# Substitutions in a minibinder for a bacterial histidine kinase

The target, a bacterial histidine kinase or one domain of it: MKNVEQILKSKAEHQTVYAIGPDDSVLDALKLLAEKNIGALPVLEDGQVVGIVSERDYARKLVLKGRSSAATPVREIMSAPVVTVEPKHNLEYCMNLMTNRHLRHLPVVHNGKLLGLLSIGDLVKETIAEQAGLILQLEQYIRGETA

The starting binder, 78 residues long: MTPAQREKRRLARRDLRRSDQLEAAFIALVDAPISGADSRASRRRALRALRRLLRARRSLYRFWRRNEPAFERGGISQ

Structure prediction before any mutation:
Amino acid sequence: MKNVEQILKSKAEHQTVYAIGPDDSVLDALKLLAEKNIGALPVLEDGQVVGIVSERDYARKLVLKGRSSAATPVREIMSAPVVTVEPKHNLEYCMNLMTNRHLRHLPVVHNGKLLGLLSIGDLVKETIAEQAGLILQLEQYIRGETA
Amino acid sequence: MTPAQREKRRLARRDLRRSDQLEAAFIALVDAPISGADSRASRRRALRALRRLLRARRSLYRFWRRNEPAFERGGISQ
Repeated sequence: MKNVEQILKSKAEHQTVYAIGPDDSVLDALKLLAEKNIGALPVLEDGQVVGIVSERDYARKLVLKGRSSAATPVREIMSAPVVTVEPKHNLEYCMNLMTNRHLRHLPVVHNGKLLGLLSIGDLVKETIAEQAGLILQLEQYIRGETA
Repeated sequence: MTPAQREKRRLARRDLRRSDQLEAAFIALVDAPISGADSRASRRRALRALRRLLRARRSLYRFWRRNEPAFERGGISQ
């Protein structure tokens, strides 16, 4: 079973962690999301993760409400407070945390430093890979198929 | 509200619905994983949950590809 550190390494082409400020505009956030081809940003204030802004927040809290992305600060649509994880936490811990607390993103923090962001999509991908191997083994056993 | 704004809102609702379906399928799998299955019945429940998750992921990916100009590719596909 992979841990958070391994999952982060497998998804990142660049070692840069992208973030945005709570007083930056939603338009600024959207430009960064598009430019970097990512679905969410940690929101940093004074070096601390204070929120997460995502494409889902944009859809729910801005598009459906008819608000201007240029005129709306990130703080107004971000998800807060945040729950963070450590590089040593494993996939099962993160899965349970997301499902029990209805979270879709987990900032990864170690020694006060933001290292990255895990999404439900990241965990879905890893879970599918892990469970698919087990399913294949079980289907062979259940069917009794042998050479 | 302009026709473009109405279409954007319509697409946002459809995106949210598919995203919610993915989360629901993920929760179902977490509650009934293959690794914890110890009977034929529990293994079949886990297989059903995984197949549901695969369908939800495929549906969301197809929706995003069809509507790419309106959406940024997000954390699910990245």

The target site mixes charged and nonpolar surfaces. A59, V63 and L64 form a small hydrophobic patch, E55, R56 and R104 supply charges, and M95, I120, L123, V124 and I128 offer a broader nonpolar face. The binder has two helices and a tail. Its first helix runs across these regions, while the second starts out against the target's I128 to E139.

All structures here are computed, and every change in binding is a prediction rather than a measurement. Each mutant is compared with the template, the best design up to that point.

## L47W

L47W brings a large predicted gain and becomes the template. On the second helix, leucine rests against the target's I135, whereas tryptophan lies on I128. The whole binder shifts, and its R57, Y61 and W64 now reach the target. The broad ring may favor this placement, so the benefit need not come from its own contact.

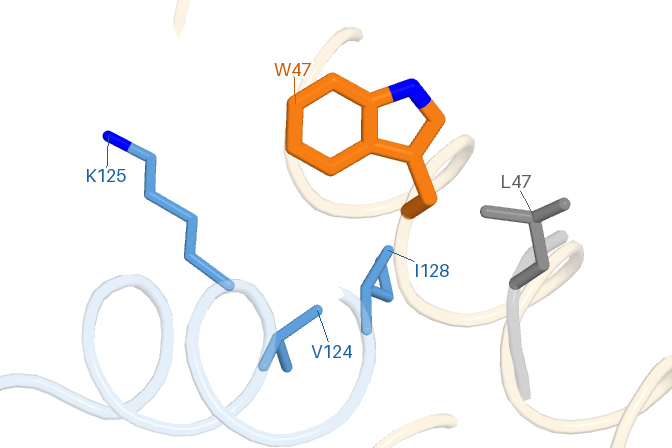
L47W beside target V124, K125 and I128, with the old binder laid onto the new pose, the old side chain gray, the new one orange and target residues blue. Throughout, dashed lines are the polar contacts of just the one model drawn; a bond that most other predictions lack is treated as absent in the text.

## L50M, L60I and Y61E

With L50M, L60I and Y61E on the second helix, computed binding falls steeply. The binder's Y61 lies against target L30, L33, A34 and E55 and hydrogen bonds to the I38 backbone. Glutamate keeps none of this and may be repelled by E55. Binder position 60 also loses target Y58, and position 50 moves from G121 and K125 to I128 as the pose shifts.

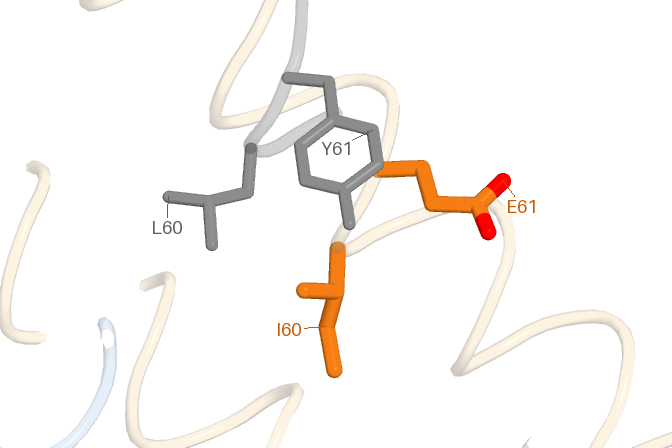
Y61E and L60I, with the old binder laid onto the new pose and no target residue near enough to draw.

## D15I, L22Q and R57V

Combining D15I, L22Q and R57V gives a predicted loss. Isoleucine removes a negative charge near the target's E55 but hardly reaches the surface, and glutamine keeps position 22 against target I120. Valine still touches E55 but cannot form arginine's salt bridge, a possible cost that this mutant does not isolate.

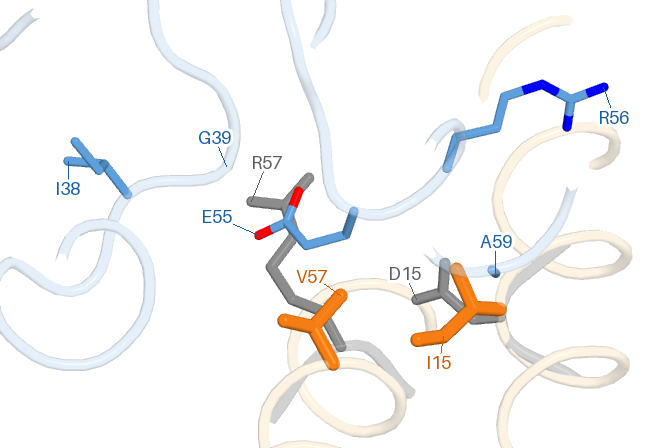
D15I and R57V with target I38, G39, E55, R56 and A59.

## A12W, F26I and R57N

A12W, F26I and R57N produce a large predicted loss, and the binder cannot be placed reliably. In the template, the small A12 fits against target A59, V63 and L64, where tryptophan may lack room. The other substitutions remove a ring that covers the target's M95 to V124 patch and an arginine that pairs with its E55.

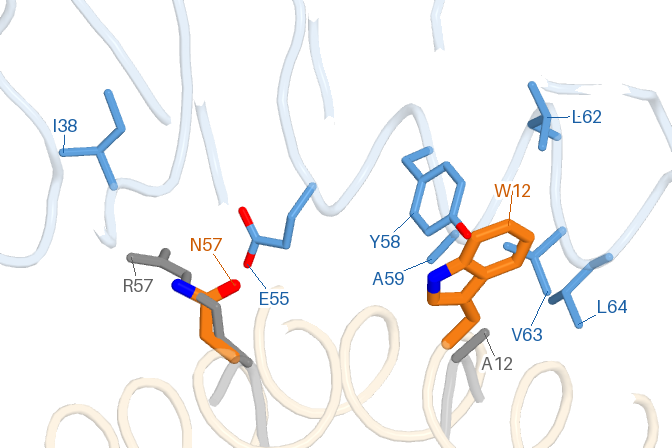
A12W and R57N laid onto the earlier pose, near target E55, Y58, A59, V63 and L64.

## K8L

K8L alone sends computed binding sharply down. The lysine, early in the first helix, leans on the target's V63. Leucine would seem a reasonable partner for valine, but no dependable pose emerges, and the contacts do not explain the result.

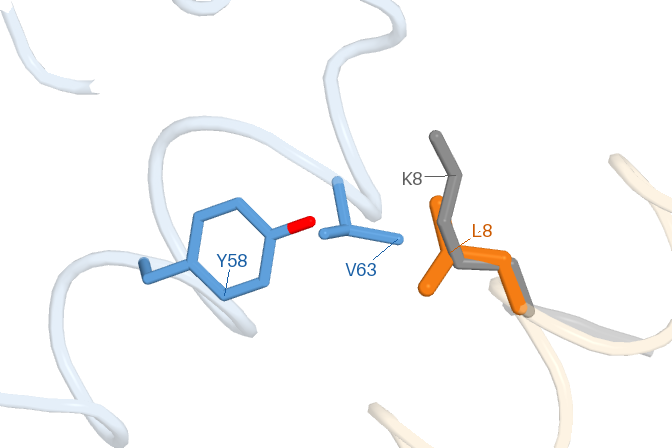
K8L laid onto the earlier pose, beside target Y58 and V63.

## D20I, F26M and L50I

A large predicted loss follows D20I, F26M and L50I. The binder's D20 forms salt bridges with target R56 and R104, which isoleucine cannot do. The mutant docks differently, with I20 on target I135, M26 on target I128 and I50 without a stable partner. Losing the charge and the aromatic ring together probably unseats the first helix.

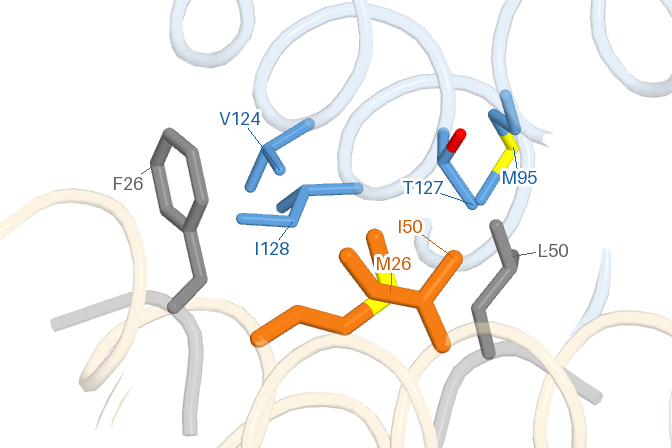
F26M and L50I with target M95, V124, T127 and I128, the old binder laid onto the new pose.

## L16D, D20Q and L60M

Computed binding drops a long way with L16D, D20Q and L60M, leaving the pose uncertain. The template's L16 lies across target R56, A59 and R60, whose carbon atoms offer a nonpolar surface that likely suits leucine better than aspartate. Glutamine takes away the charge behind position 20's salt bridges. The effect at binder position 60, previously against target Y58, cannot be separated out.

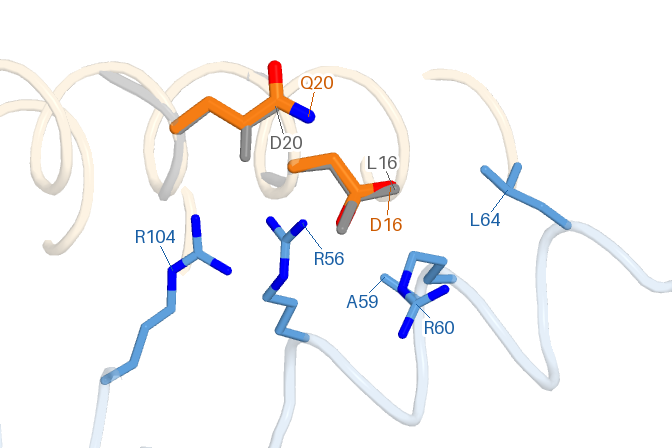
L16D and D20Q laid onto the earlier pose, among target R56, A59, R60, L64 and R104.

## D15S, W64F and S77D

D15S, W64F and S77D yield a predicted gain, and all three enter the template. Serine replaces a like-charge encounter with target E55 by a hydrogen bond. Phenylalanine covers the same target residues as tryptophan: L27, L30, K31 and A34. In the tail, where serine only grazes target A70, aspartate hydrogen bonds to S68 and S69 and to the backbone of S69 and A70. Better polar pairing is a plausible explanation, though no substitution is tested alone.

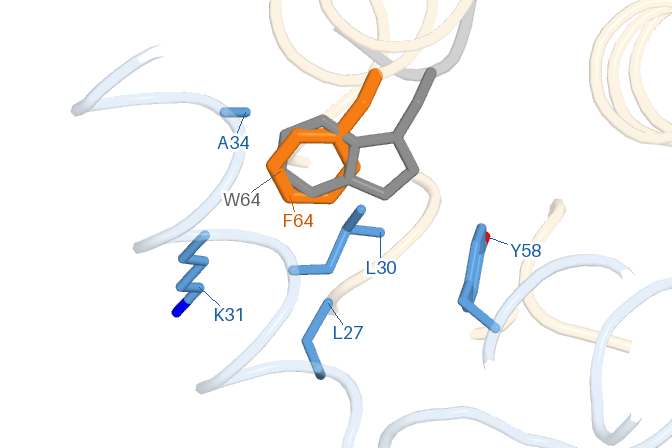
W64F with target L27, L30, K31, A34 and Y58.

## P33V

For P33V, the predicted loss is large. Proline, near the end of the first helix, has no lasting target contact, while valine reaches the target's T127. The pose shifts, however, and the binder loses S15's hydrogen bond to target E55 and L22's contact with target I120. Proline may matter here through the shape it gives the backbone.

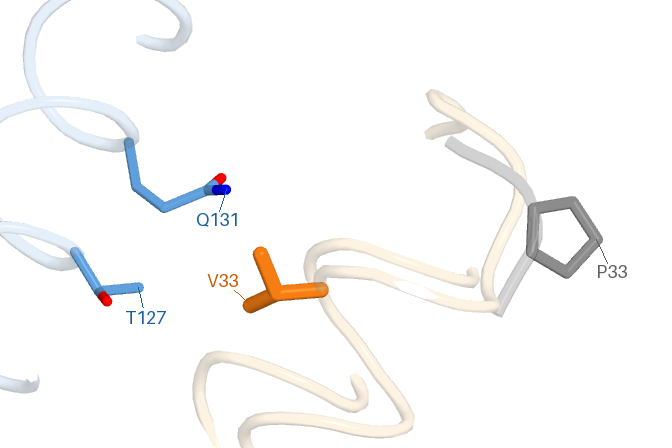
P33V near target T127 and Q131, with the old binder laid onto the new pose.

## L22V, V30A and R57L

L22V, V30A and R57L lower computed binding greatly. Position 22 still meets target I120, but alanine at 30 scarcely reaches the target's M95 and T99, which valine covers. Position 57 gives up its salt bridge to target E55 and lands on V124 in a shifted pose. Thinner packing and the missing charge could both contribute.

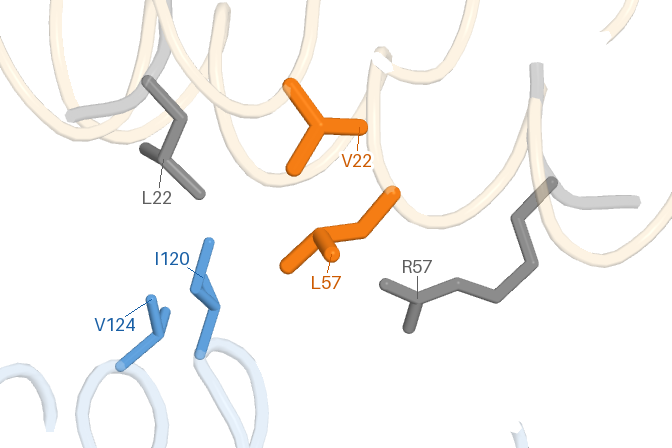
R57L and L22V with target I120 and V124, the old binder laid onto the new pose.

## K8L with S15, F64 and D77 in place

On the updated template, K8L again gives a large predicted loss. Lysine still touches the target's V63, and the leucine mutant has no trustworthy pose from which to read a cause.

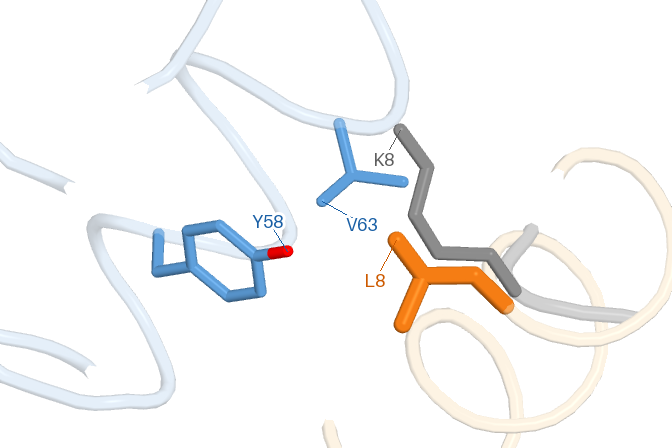
K8L superimposed on the earlier pose, with target Y58 and V63.

## S19Q, F26N and Q78H

Computed binding goes down with S19Q, F26N and Q78H. The binder's S19 hydrogen bonds to target R56 and R104, whereas glutamine simply rests on R56. Asparagine at 26 retains target M95, I120 and V124 but loses M98, T99 and L123, suggesting that a small polar group fills this patch poorly. The binder's last residue makes little contact in either form.

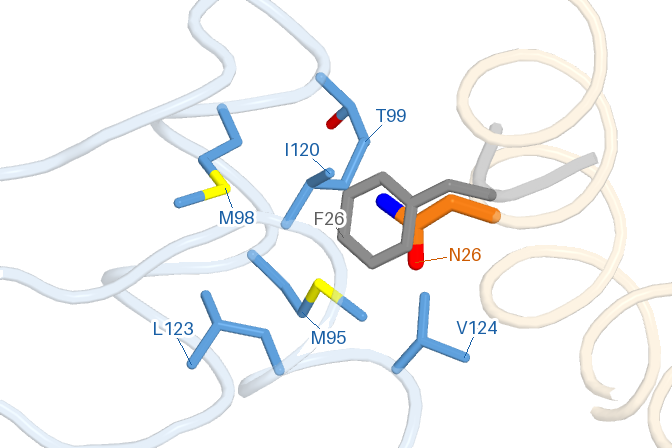
F26N among target M95, M98, T99, I120, L123 and V124.

## S19E, E23W and L29N

The first-helix substitutions S19E, E23W and L29N cause a heavy predicted loss, with no reliable placement. The template's E23 forms a salt bridge with target R104 and a hydrogen bond with H102, so tryptophan removes a matching charge and probably crowds the site. The mutant also replaces the serine that bonds to the target's arginines and the leucine that sits on its T127.

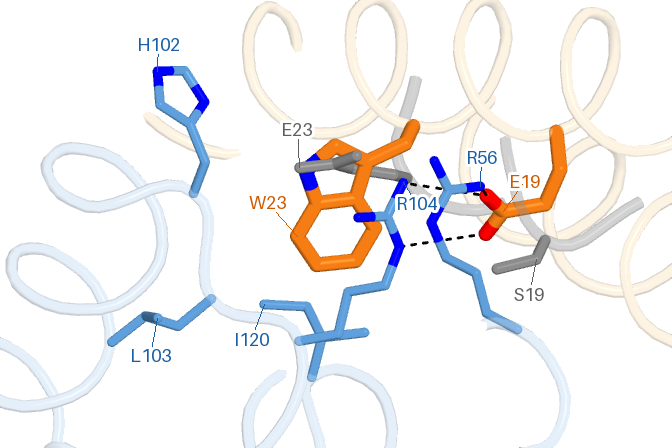
E23W and S19E with target R56, H102, L103, R104 and I120.

## I34Q

I34Q leaves computed binding about level, and the template keeps isoleucine. Contact with the target's L134 gives way to a glancing touch on Q131. That nonpolar contact at the end of the first helix appears to contribute little.

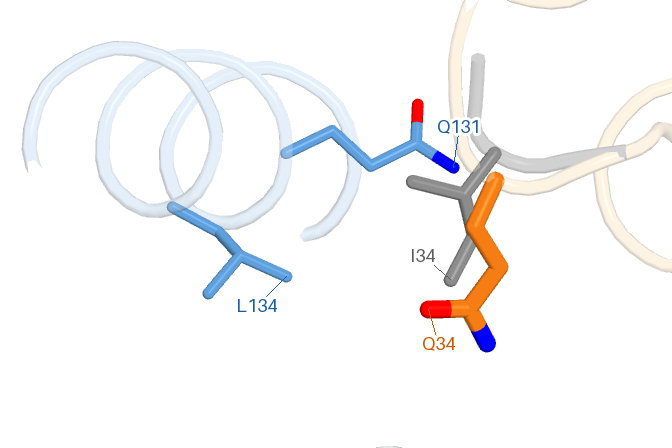
I34Q beside target Q131 and L134.

## W47L

The reversal W47L makes essentially no predicted difference, so tryptophan stays. Leucine loses the target's K125 but holds I128, rather than returning to I135. Given the large predicted gain from L47W earlier, one reading is that the substitutions added since then support this pose without the ring.

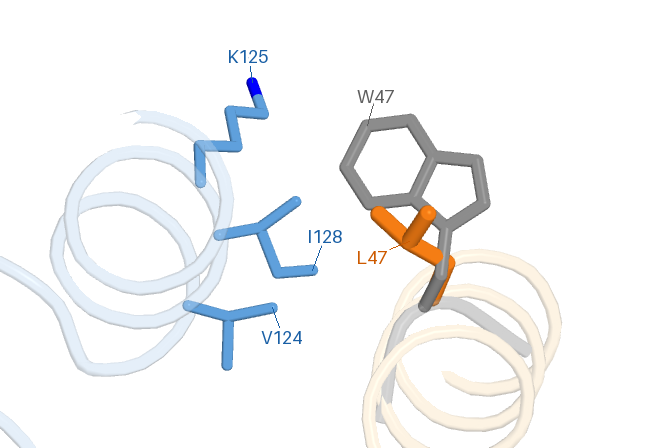
W47L with target V124, K125 and I128.

## A12L, F64Y and F71D

Together, A12L, F64Y and F71D drive computed binding far down. Leucine at 12 keeps target A59 but trades V63 for E55 and Y58, and the binder's K8 and R9 lose contacts at target V63 and L64. As with tryptophan, bulk may be the problem. Tyrosine at 64 retains only target A34, perhaps because its hydroxyl suits the nonpolar patch poorly. Aspartate at 71 loses phenylalanine's faint contact with target L27, L30 and Y58.

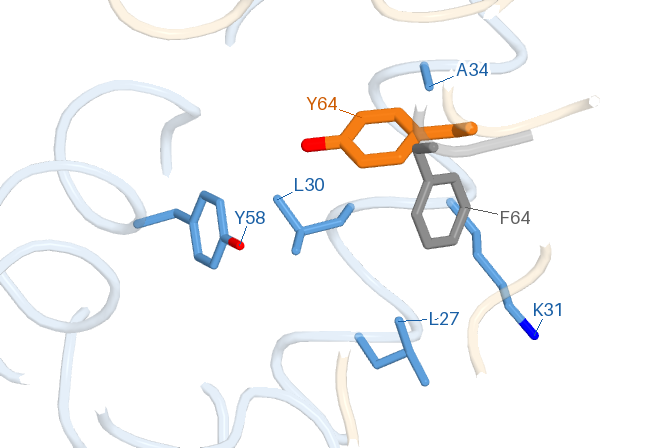
F64Y with target L27, L30, K31, A34 and Y58.

## K8L, P33V and Q78P

Computed binding goes up with K8L, P33V and Q78P, making this mutant the template. Leucine takes over lysine's contact with target V63, and valine now meets target M95. Proline at the tail's tip has no steady partner, where glutamine brushes target G66 to S68. Elsewhere, binder I34, A46 and F71 gain contacts with target E92, V124 and L30, respectively.

K8L and P33V each give a large predicted loss alone on the same template, so their effects evidently depend on context. Q78P is never tested alone, and the contacts do not show why the combination behaves differently.

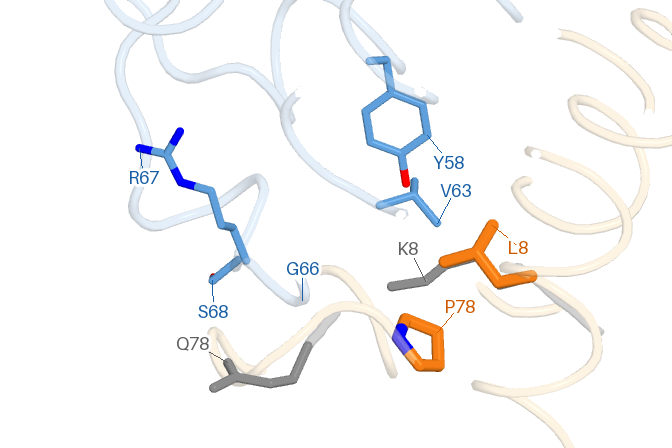
K8L and Q78P with target Y58, V63, G66, R67 and S68.

## R43V, R57S and Y61I

R43V, R57S and Y61I are roughly neutral for predicted binding and are not carried forward. Position 43 exchanges a hydrogen bond to target Q131 for contact with I128, while the binder's S39 picks up Q131. Serine at 57 replaces the salt bridge to target E55 with a hydrogen bond. Isoleucine at 61 keeps target A34 but loses L33, N37 and the bond to I38. Preserving a polar partner at 57 and a nonpolar one at 61 may be enough.

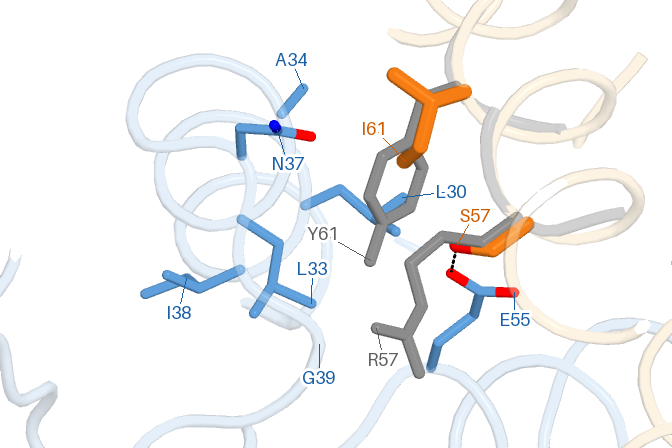
Y61I and R57S near target L33, A34, N37, I38, G39 and E55.

## The resulting design

The best design carries K8L, D15S, P33V, L47W, W64F, S77D and Q78P. It shows a large predicted gain over the start, and its interface is modelled with confidence.

Its sequence: MTPAQRELRRLARRSLRRSDQLEAAFIALVDAVISGADSRASRRRAWRALRRLLRARRSLYRFFRRNEPAFERGGIDP

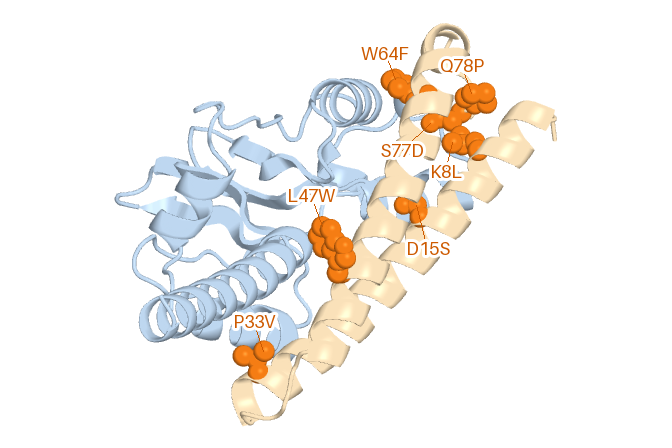
The whole final complex, with the target pale blue, the binder pale orange and side chains that differ from the start as orange spheres.

## What this target wants from a binder

The predictions favor a first helix that follows the target's changing chemistry, although most of the evidence comes from combined substitutions. The binder's small A12 fits against target A59 and V63, with L16 alongside. Its acidic D20 and E23, joined by S19, engage the target's R56 and R104 region, and its neutral S15 bonds to target E55. The aromatic F26 and nonpolar V30 of the binder cover the patch around target M95 and T99.

On the second helix, the favored designs put a nonpolar residue at 47 against target I128, arginine or serine at 57 facing target E55, and tyrosine or isoleucine at 61 with phenylalanine at 64 near target A34. In the tail, D77 accepts hydrogen bonds around target S69.

The changes to avoid in the binder are those that accompany predicted losses: bulk at 12, negative charge at 16 or 61, removal of the acids at 20 and 23, loss of the ring at 26, and a purely nonpolar side chain at 57. Leucine at 8 and valine at 33 are favored only as a set with proline at 78.